A nanobody against Enterocin A Immunity

The starting design is a 119-residue nanobody (VHH) that sits against a mostly helical surface of Enterocin A Immunity from Streptococcus.

Target sequence, possibly one domain of the protein: MLFTKNRKKRDEYYQQIDRIYNNDSIIISSKLREELLTSAKGLQKGDQISYLAFKLYPFVCDEVLKNKSDELISFKKYLEKTRWKYYWGSVVRA

Starting design: EVQLVESGGGLVQPGRSLTLSCAASGFTDGTIVDGWYRQAPGKQRELVAAIGGDKTIYADSVKGRFTISRDNAKNSIYLQMNSLRPEDTALYYCARFIFGPYRSPKVYWGQGTQVTVSS

In silico complex, binder last:
Amino acid sequence: MLFTKNRKKRDEYYQQIDRIYNNDSIIISSKLREELLTSAKGLQKGDQISYLAFKLYPFVCDEVLKNKSDELISFKKYLEKTRWKYYWGSVVRA
Amino acid sequence: EVQLVESGGGLVQPGRSLTLSCAASGFTDGTIVDGWYRQAPGKQRELVAAIGGDKTIYADSVKGRFTISRDNAKNSIYLQMNSLRPEDTALYYCARFIFGPYRSPKVYWGQGTQVTVSS
């Protein structure tokens, strides 16, 4: 069902953020920490996941350049795929 | 500022081929998705094909017949149209979507090039 699939994707997005934010094994800058929290708040307000990923992605890219961890690289890849849905949605509806 | 100029349209018989070209000019920052759209008289504009990143998408009505491509060195976008049908008759537009952080995409449109498929 579309509702069920959308809910699963929203849960996954939250879990992806939580995995980075609350993992003591990953050292992240205060800037990325703030942006992760902002993104989670947007999720709670009902913002589109692809838009949230679009906004968050540049900050994660910057962090990966400074601190190459497998967790951050994996998160970057997740955000890249997720943000492309925002781009394609805009193009199709034009 | 981005400018888009289409060329390659014309009158062709059914079953023939055409290649549309779109020359883009102007410098941009951001993620780019380029597309071809068409509008027939009395109809809504529709996406024909789009290209961005590693992905292309096509309208169901043109799959297998049309191919979009992009030459970044020439800043040009192409639409190869094979096995043309009368229902492909339309004004064809090139569009460039520029996605920056924190904002809705900026969209630039060309003036269009007419494709007419008639017996």

Numbering is sequential along each chain and follows no antibody scheme. All structures and binding changes are computed from predicted interfaces, and none is measured.

In the binder's CDR1, T31 rests on target W84 and Y87, and V33 on target W84, W88 and V91. CDR2 residues A50 and I57 also meet W88. From the framework, Y37 hydrogen-bonds to the backbone of target V91, L47 covers V91 and V92, and Y37 and W109 contact target A94. In CDR3, F97 lies against target V91 and A94, F99 against Y86, Y87 and S90, P101 against P58, and Y102 against F59.

1. P105N replaces a CDR3 proline that grazes target Y86 and S90. The predicted effect is neutral, and the starting design remains the current lead. The asparagine only brushes target F54, while binder F99 gains target V91 and binder Y102 loses F59, changes that may offset each other.

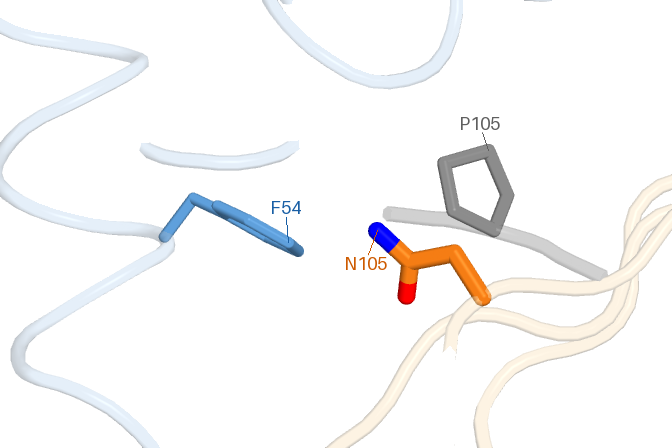
P105N near target F54, with the old binder laid onto the new pose (old side chain gray, new one orange, target residues blue). Only one of the repeated predictions is pictured each time, with dashes for its possible hydrogen bonds; some don't hold up in repeat predictions, and the text doesn't count them.

2. A50F enlarges the CDR2 alanine that sits against target W88. The replacement is predicted to weaken binding and is dropped. No reliable pose emerges, so it is only an inference that the ring overfills a space suited to a methyl group.

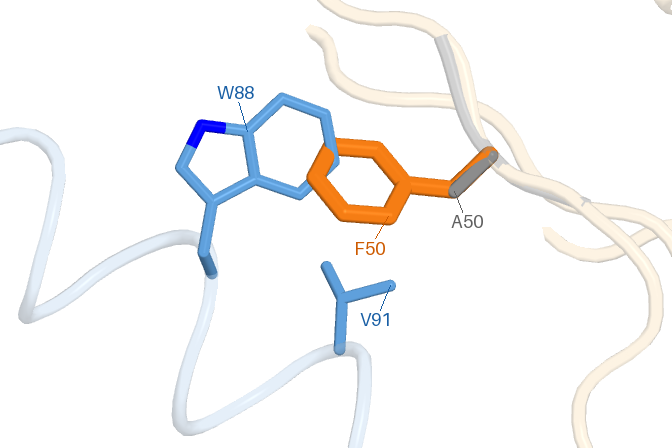
A50F with target W88 and V91, the variant laid onto the earlier design's pose.

3. Y102V removes the CDR3 ring that leans on target F59. Predicted binding is about the same, so the tyrosine stays. The valine just reaches target Q48. Binder P101 gains a backbone-to-backbone hydrogen bond with Q48 and contact with target Y51, and binder T31 meets target F54, which may make up for the missing ring.

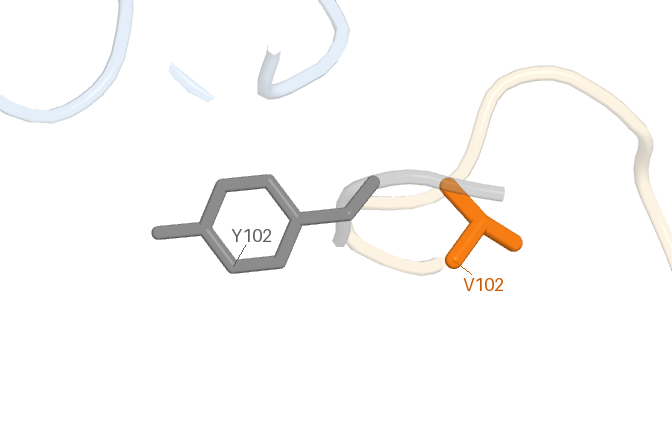
Y102V, with the old binder laid onto the new pose and no target residue close enough to draw.

4. K55F changes the binder's CDR2 lysine, which lightly touches target W88. This variant is expected to be a weaker binder and is set aside. Its placement on the target is too uncertain for contacts to explain why.

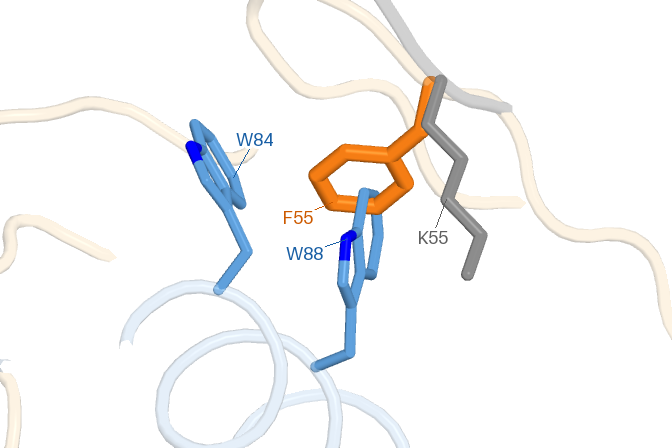
Binder K55F with target W84 and W88, the variant laid onto the earlier design's pose.

5. K55G strips away the same binder side chain at the edge of target W88. It is expected neither to help nor to hurt, and is not kept. The glycine makes no lasting contact and the pose shifts: binder D54 forms a salt bridge with target R83, binder V33 gains Y87, and binder Y102 leaves F59. The lysine seems dispensable, at least with this rearrangement.

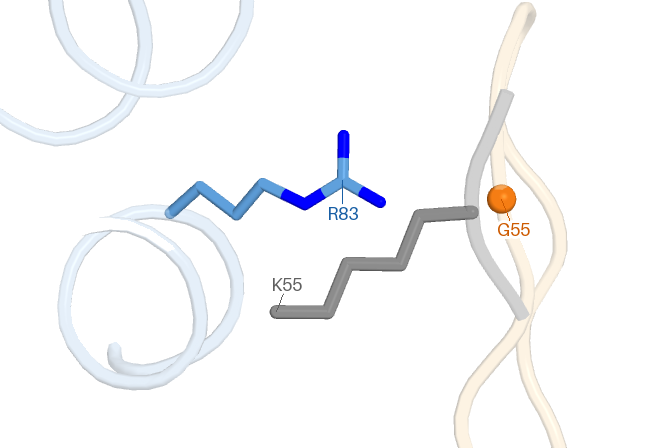
Binder K55G with target R83, the old binder laid onto the new pose.

6. G100L adds a side chain to a CDR3 glycine that skims target F54. The predicted effect is positive, and the variant becomes the current lead. The leucine also only skims F54, but neighbouring P101 now packs against that ring, while binder Y102 loses target F59. A less flexible loop is a likelier reason than burial of the leucine.

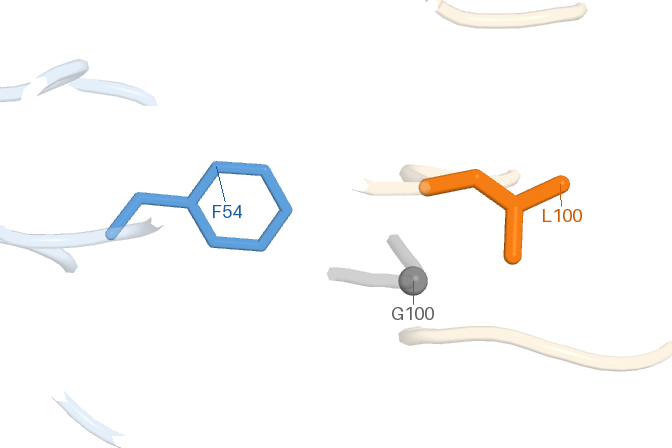
G100L beside target F54.

7. P105N is now made alongside L100, again replacing a proline in faint contact with target Y86 and S90. Here it is predicted to strengthen binding, and G100L/P105N becomes the current lead. N105 hydrogen-bonds to target Y86, and the backbone of binder P101 to target K55. Binder T31 gains a hydrogen bond to target R83 and packing on W84, while binder A50 loosens from W88 and binder K55 from W84 and W88. The new polar contacts probably outweigh these losses. Comparison with variant 1 suggests that the benefit depends on the residue at position 100.

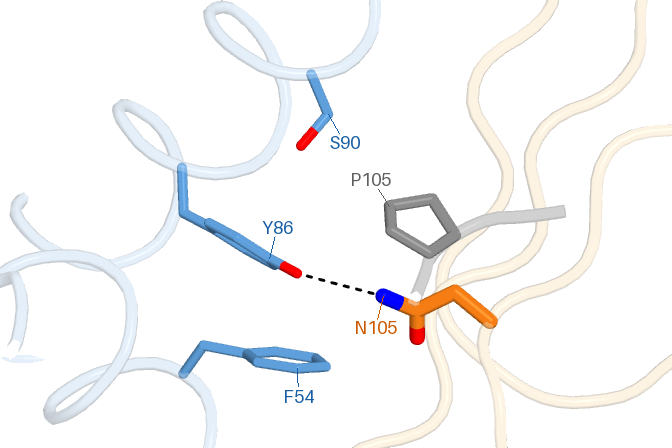
P105N with target F54, Y86 and S90.

8. A50N puts an amide in place of the CDR2 alanine, which now only grazes target W88 and V91. The predicted effect is strongly negative, so the current lead stands. N50 presses on both residues, binder K55 gains W88 and binder F99 gains V91, but framework L47 loses V91. Crowding and the cost of burying a polar group are plausible causes.

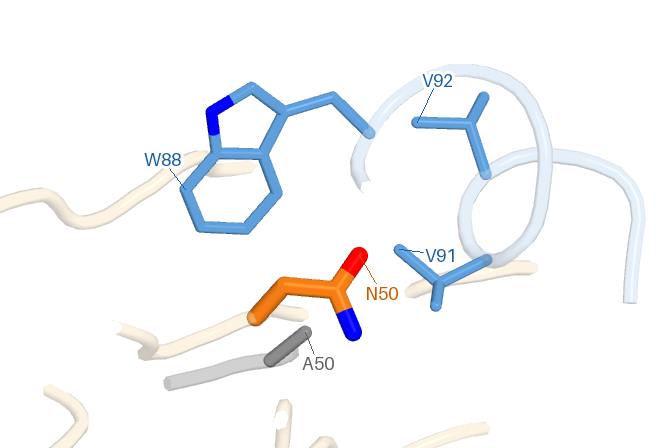
A50N with target W88, V91 and V92.

9. V33Y replaces the CDR1 valine nestled among target W84, W88 and V91. It is expected to hurt badly and is not carried forward. The tyrosine trades W84 for target Y87. Binder A50 regains W88, but binder T31 loses W84 and its hydrogen bond to R83, and binder L47 loses V91. The large ring appears to disturb the fit of the surrounding residues.

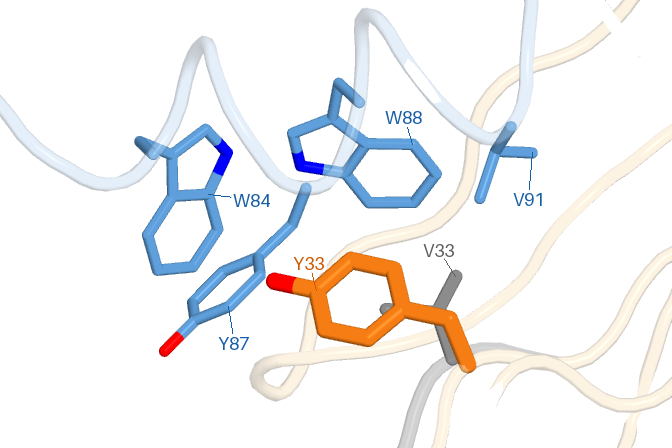
V33Y with target W84, Y87, W88 and V91.

10. A50L places a larger aliphatic group where the binder's alanine brushes target W88 and V91. The variant is expected to be a much weaker binder, and the alanine stays. The leucine packs against both residues and binder F99 gains V91, yet binder L47 loses V91 and V92. With aromatic, polar and aliphatic replacements all unfavorable, size is the likely common problem.

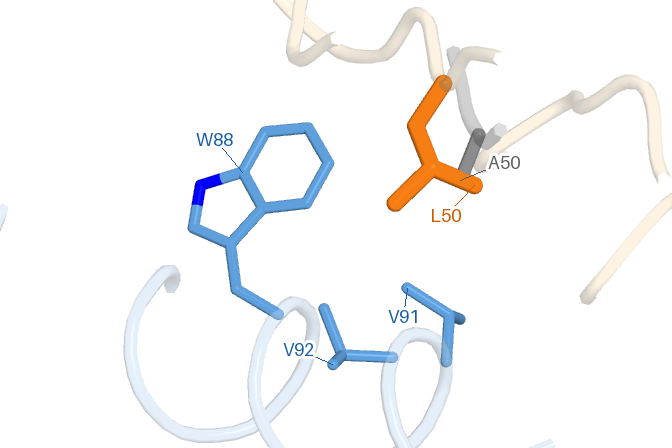
A50L with target W88, V91 and V92.

11. L100N swaps the CDR3 leucine, in marginal contact with target F54, for a polar residue. This is expected to help, and the variant with N100 and N105 becomes the current lead. The asparagine touches F54 just as lightly and nothing changes elsewhere, so contacts do not explain the gain. Perhaps either side chain restrains the loop more than glycine does, with the amide better suited to solvent.

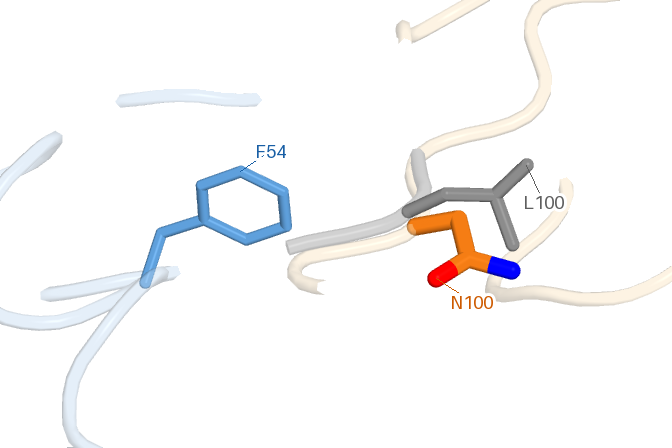
L100N beside target F54.

12. F99W enlarges the CDR3 ring that lies against target F54, Y86, Y87 and S90. Binding is predicted to weaken, so the phenylalanine is retained. The tryptophan keeps the aromatic partners but exchanges S90 for target V91, and binder K55 gains target W88. The bulkier indole may fit this aromatic patch less comfortably.

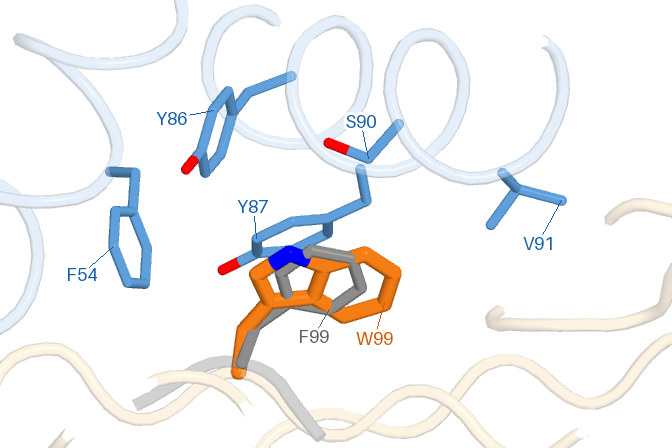
F99W with target F54, Y86, Y87, S90 and V91.

13. K55I puts a branched hydrophobic residue in place of the binder lysine that grazes target W88. It is predicted to weaken binding greatly and is dropped. The isoleucine does pack against W88, so the contacts alone do not account for the result. Since glycine is tolerated and phenylalanine is not, this CDR2 turn may accommodate bulky hydrophobic side chains poorly.

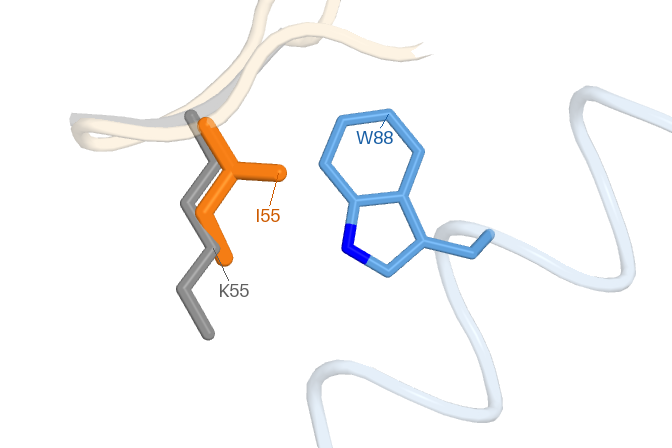
Binder K55I beside target W88.

14. P101T replaces the CDR3 proline that rests on target F54, K55 and P58 and hydrogen-bonds through its backbone to target K55. The predicted effect is sharply negative, leaving the current lead unchanged. The threonine keeps that bond and the K55 and P58 contacts, but trades packing on F54 for a hydrogen bond to its backbone. The added bond apparently cannot replace the proline's shape and rigidity.

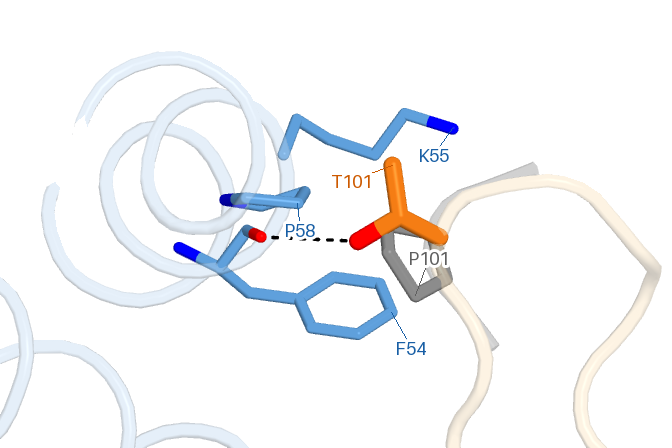
P101T with target F54, K55 and P58.

15. P101E introduces a negative charge at the same proline, beside target F54, K55 and P58. It is expected to hurt and is not adopted. The glutamate retains F54, P58 and the backbone hydrogen bond, but stops packing against target K55 and forms no salt bridge with it. Lost packing and a looser loop could both contribute.

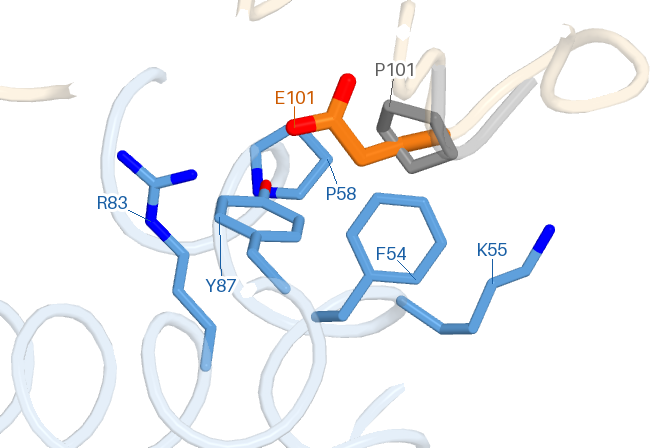
P101E with target F54, K55, P58, R83 and Y87.

16. P101Y sets an aromatic ring where the proline meets target F54, K55 and P58. A far weaker binder is expected, and the proline stays. The tyrosine lies on target K55, P58 and F59, without the F54 contact or the backbone hydrogen bond. Binder Y102 loses F59, suggesting that the new ring displaces its neighbour.

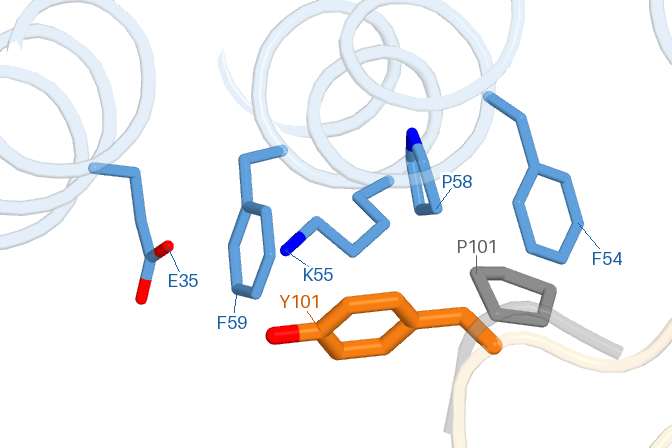
P101Y with target E35, F54, K55, P58 and F59.

17. V33Y is made with N100 in place, again changing the CDR1 valine that contacts target W84, W88 and V91. It is predicted to weaken binding substantially, and the current lead holds. The tyrosine again contacts target Y87, W88 and V91, and binder A50 gains W88. Binder T31 loses W84 and Y87, and binder L47 loses V91, which points to the same crowding as before.

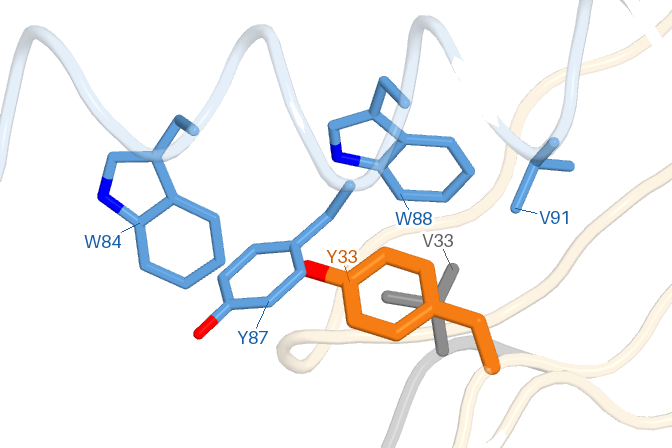
V33Y in the N100 background, with target W84, Y87, W88 and V91.

The best design overall is variant 11, which differs from the start by G100N/P105N and is expected to be a much stronger binder.

Final design: EVQLVESGGGLVQPGRSLTLSCAASGFTDGTIVDGWYRQAPGKQRELVAAIGGDKTIYADSVKGRFTISRDNAKNSIYLQMNSLRPEDTALYYCARFIFNPYRSNKVYWGQGTQVTVSS

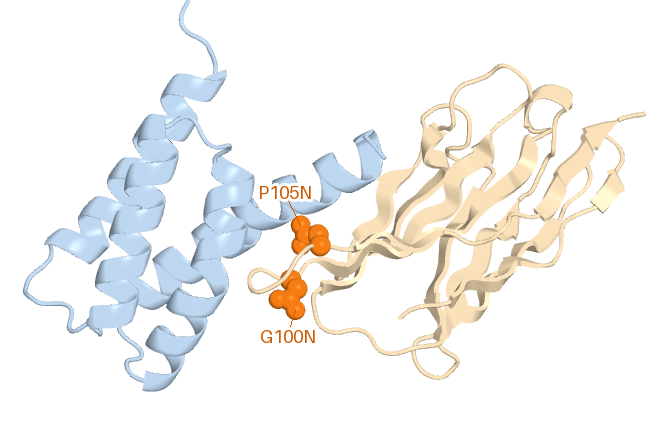
The whole final complex, with the target pale blue, the binder pale orange and the side chains changed by G100N/P105N as orange spheres.

The predictions favor a binder that covers the target's hydrophobic stretch from W84 to A94 without crowding it. Compact binder residues V33 and A50 suit this surface, along with T31 on target W84 and Y87, I57 on W88, and L47 on V91 and V92. The binder's aromatic Y37, F97 and W109 gather around target A94, and Y37 hydrogen-bonds to the V91 backbone.

In CDR3, they favor phenylalanine at 99 among the target's aromatic rings, proline at 101 against target F54, K55 and P58, asparagine over leucine or glycine at 100, and asparagine at 105 to hydrogen-bond with target Y86. Binder position 102 appears more tolerant. They disfavor larger side chains at binder positions 33, 50 and 99, bulky hydrophobic ones at binder position 55, and loss of the proline at 101, even when the replacement makes new contacts of its own.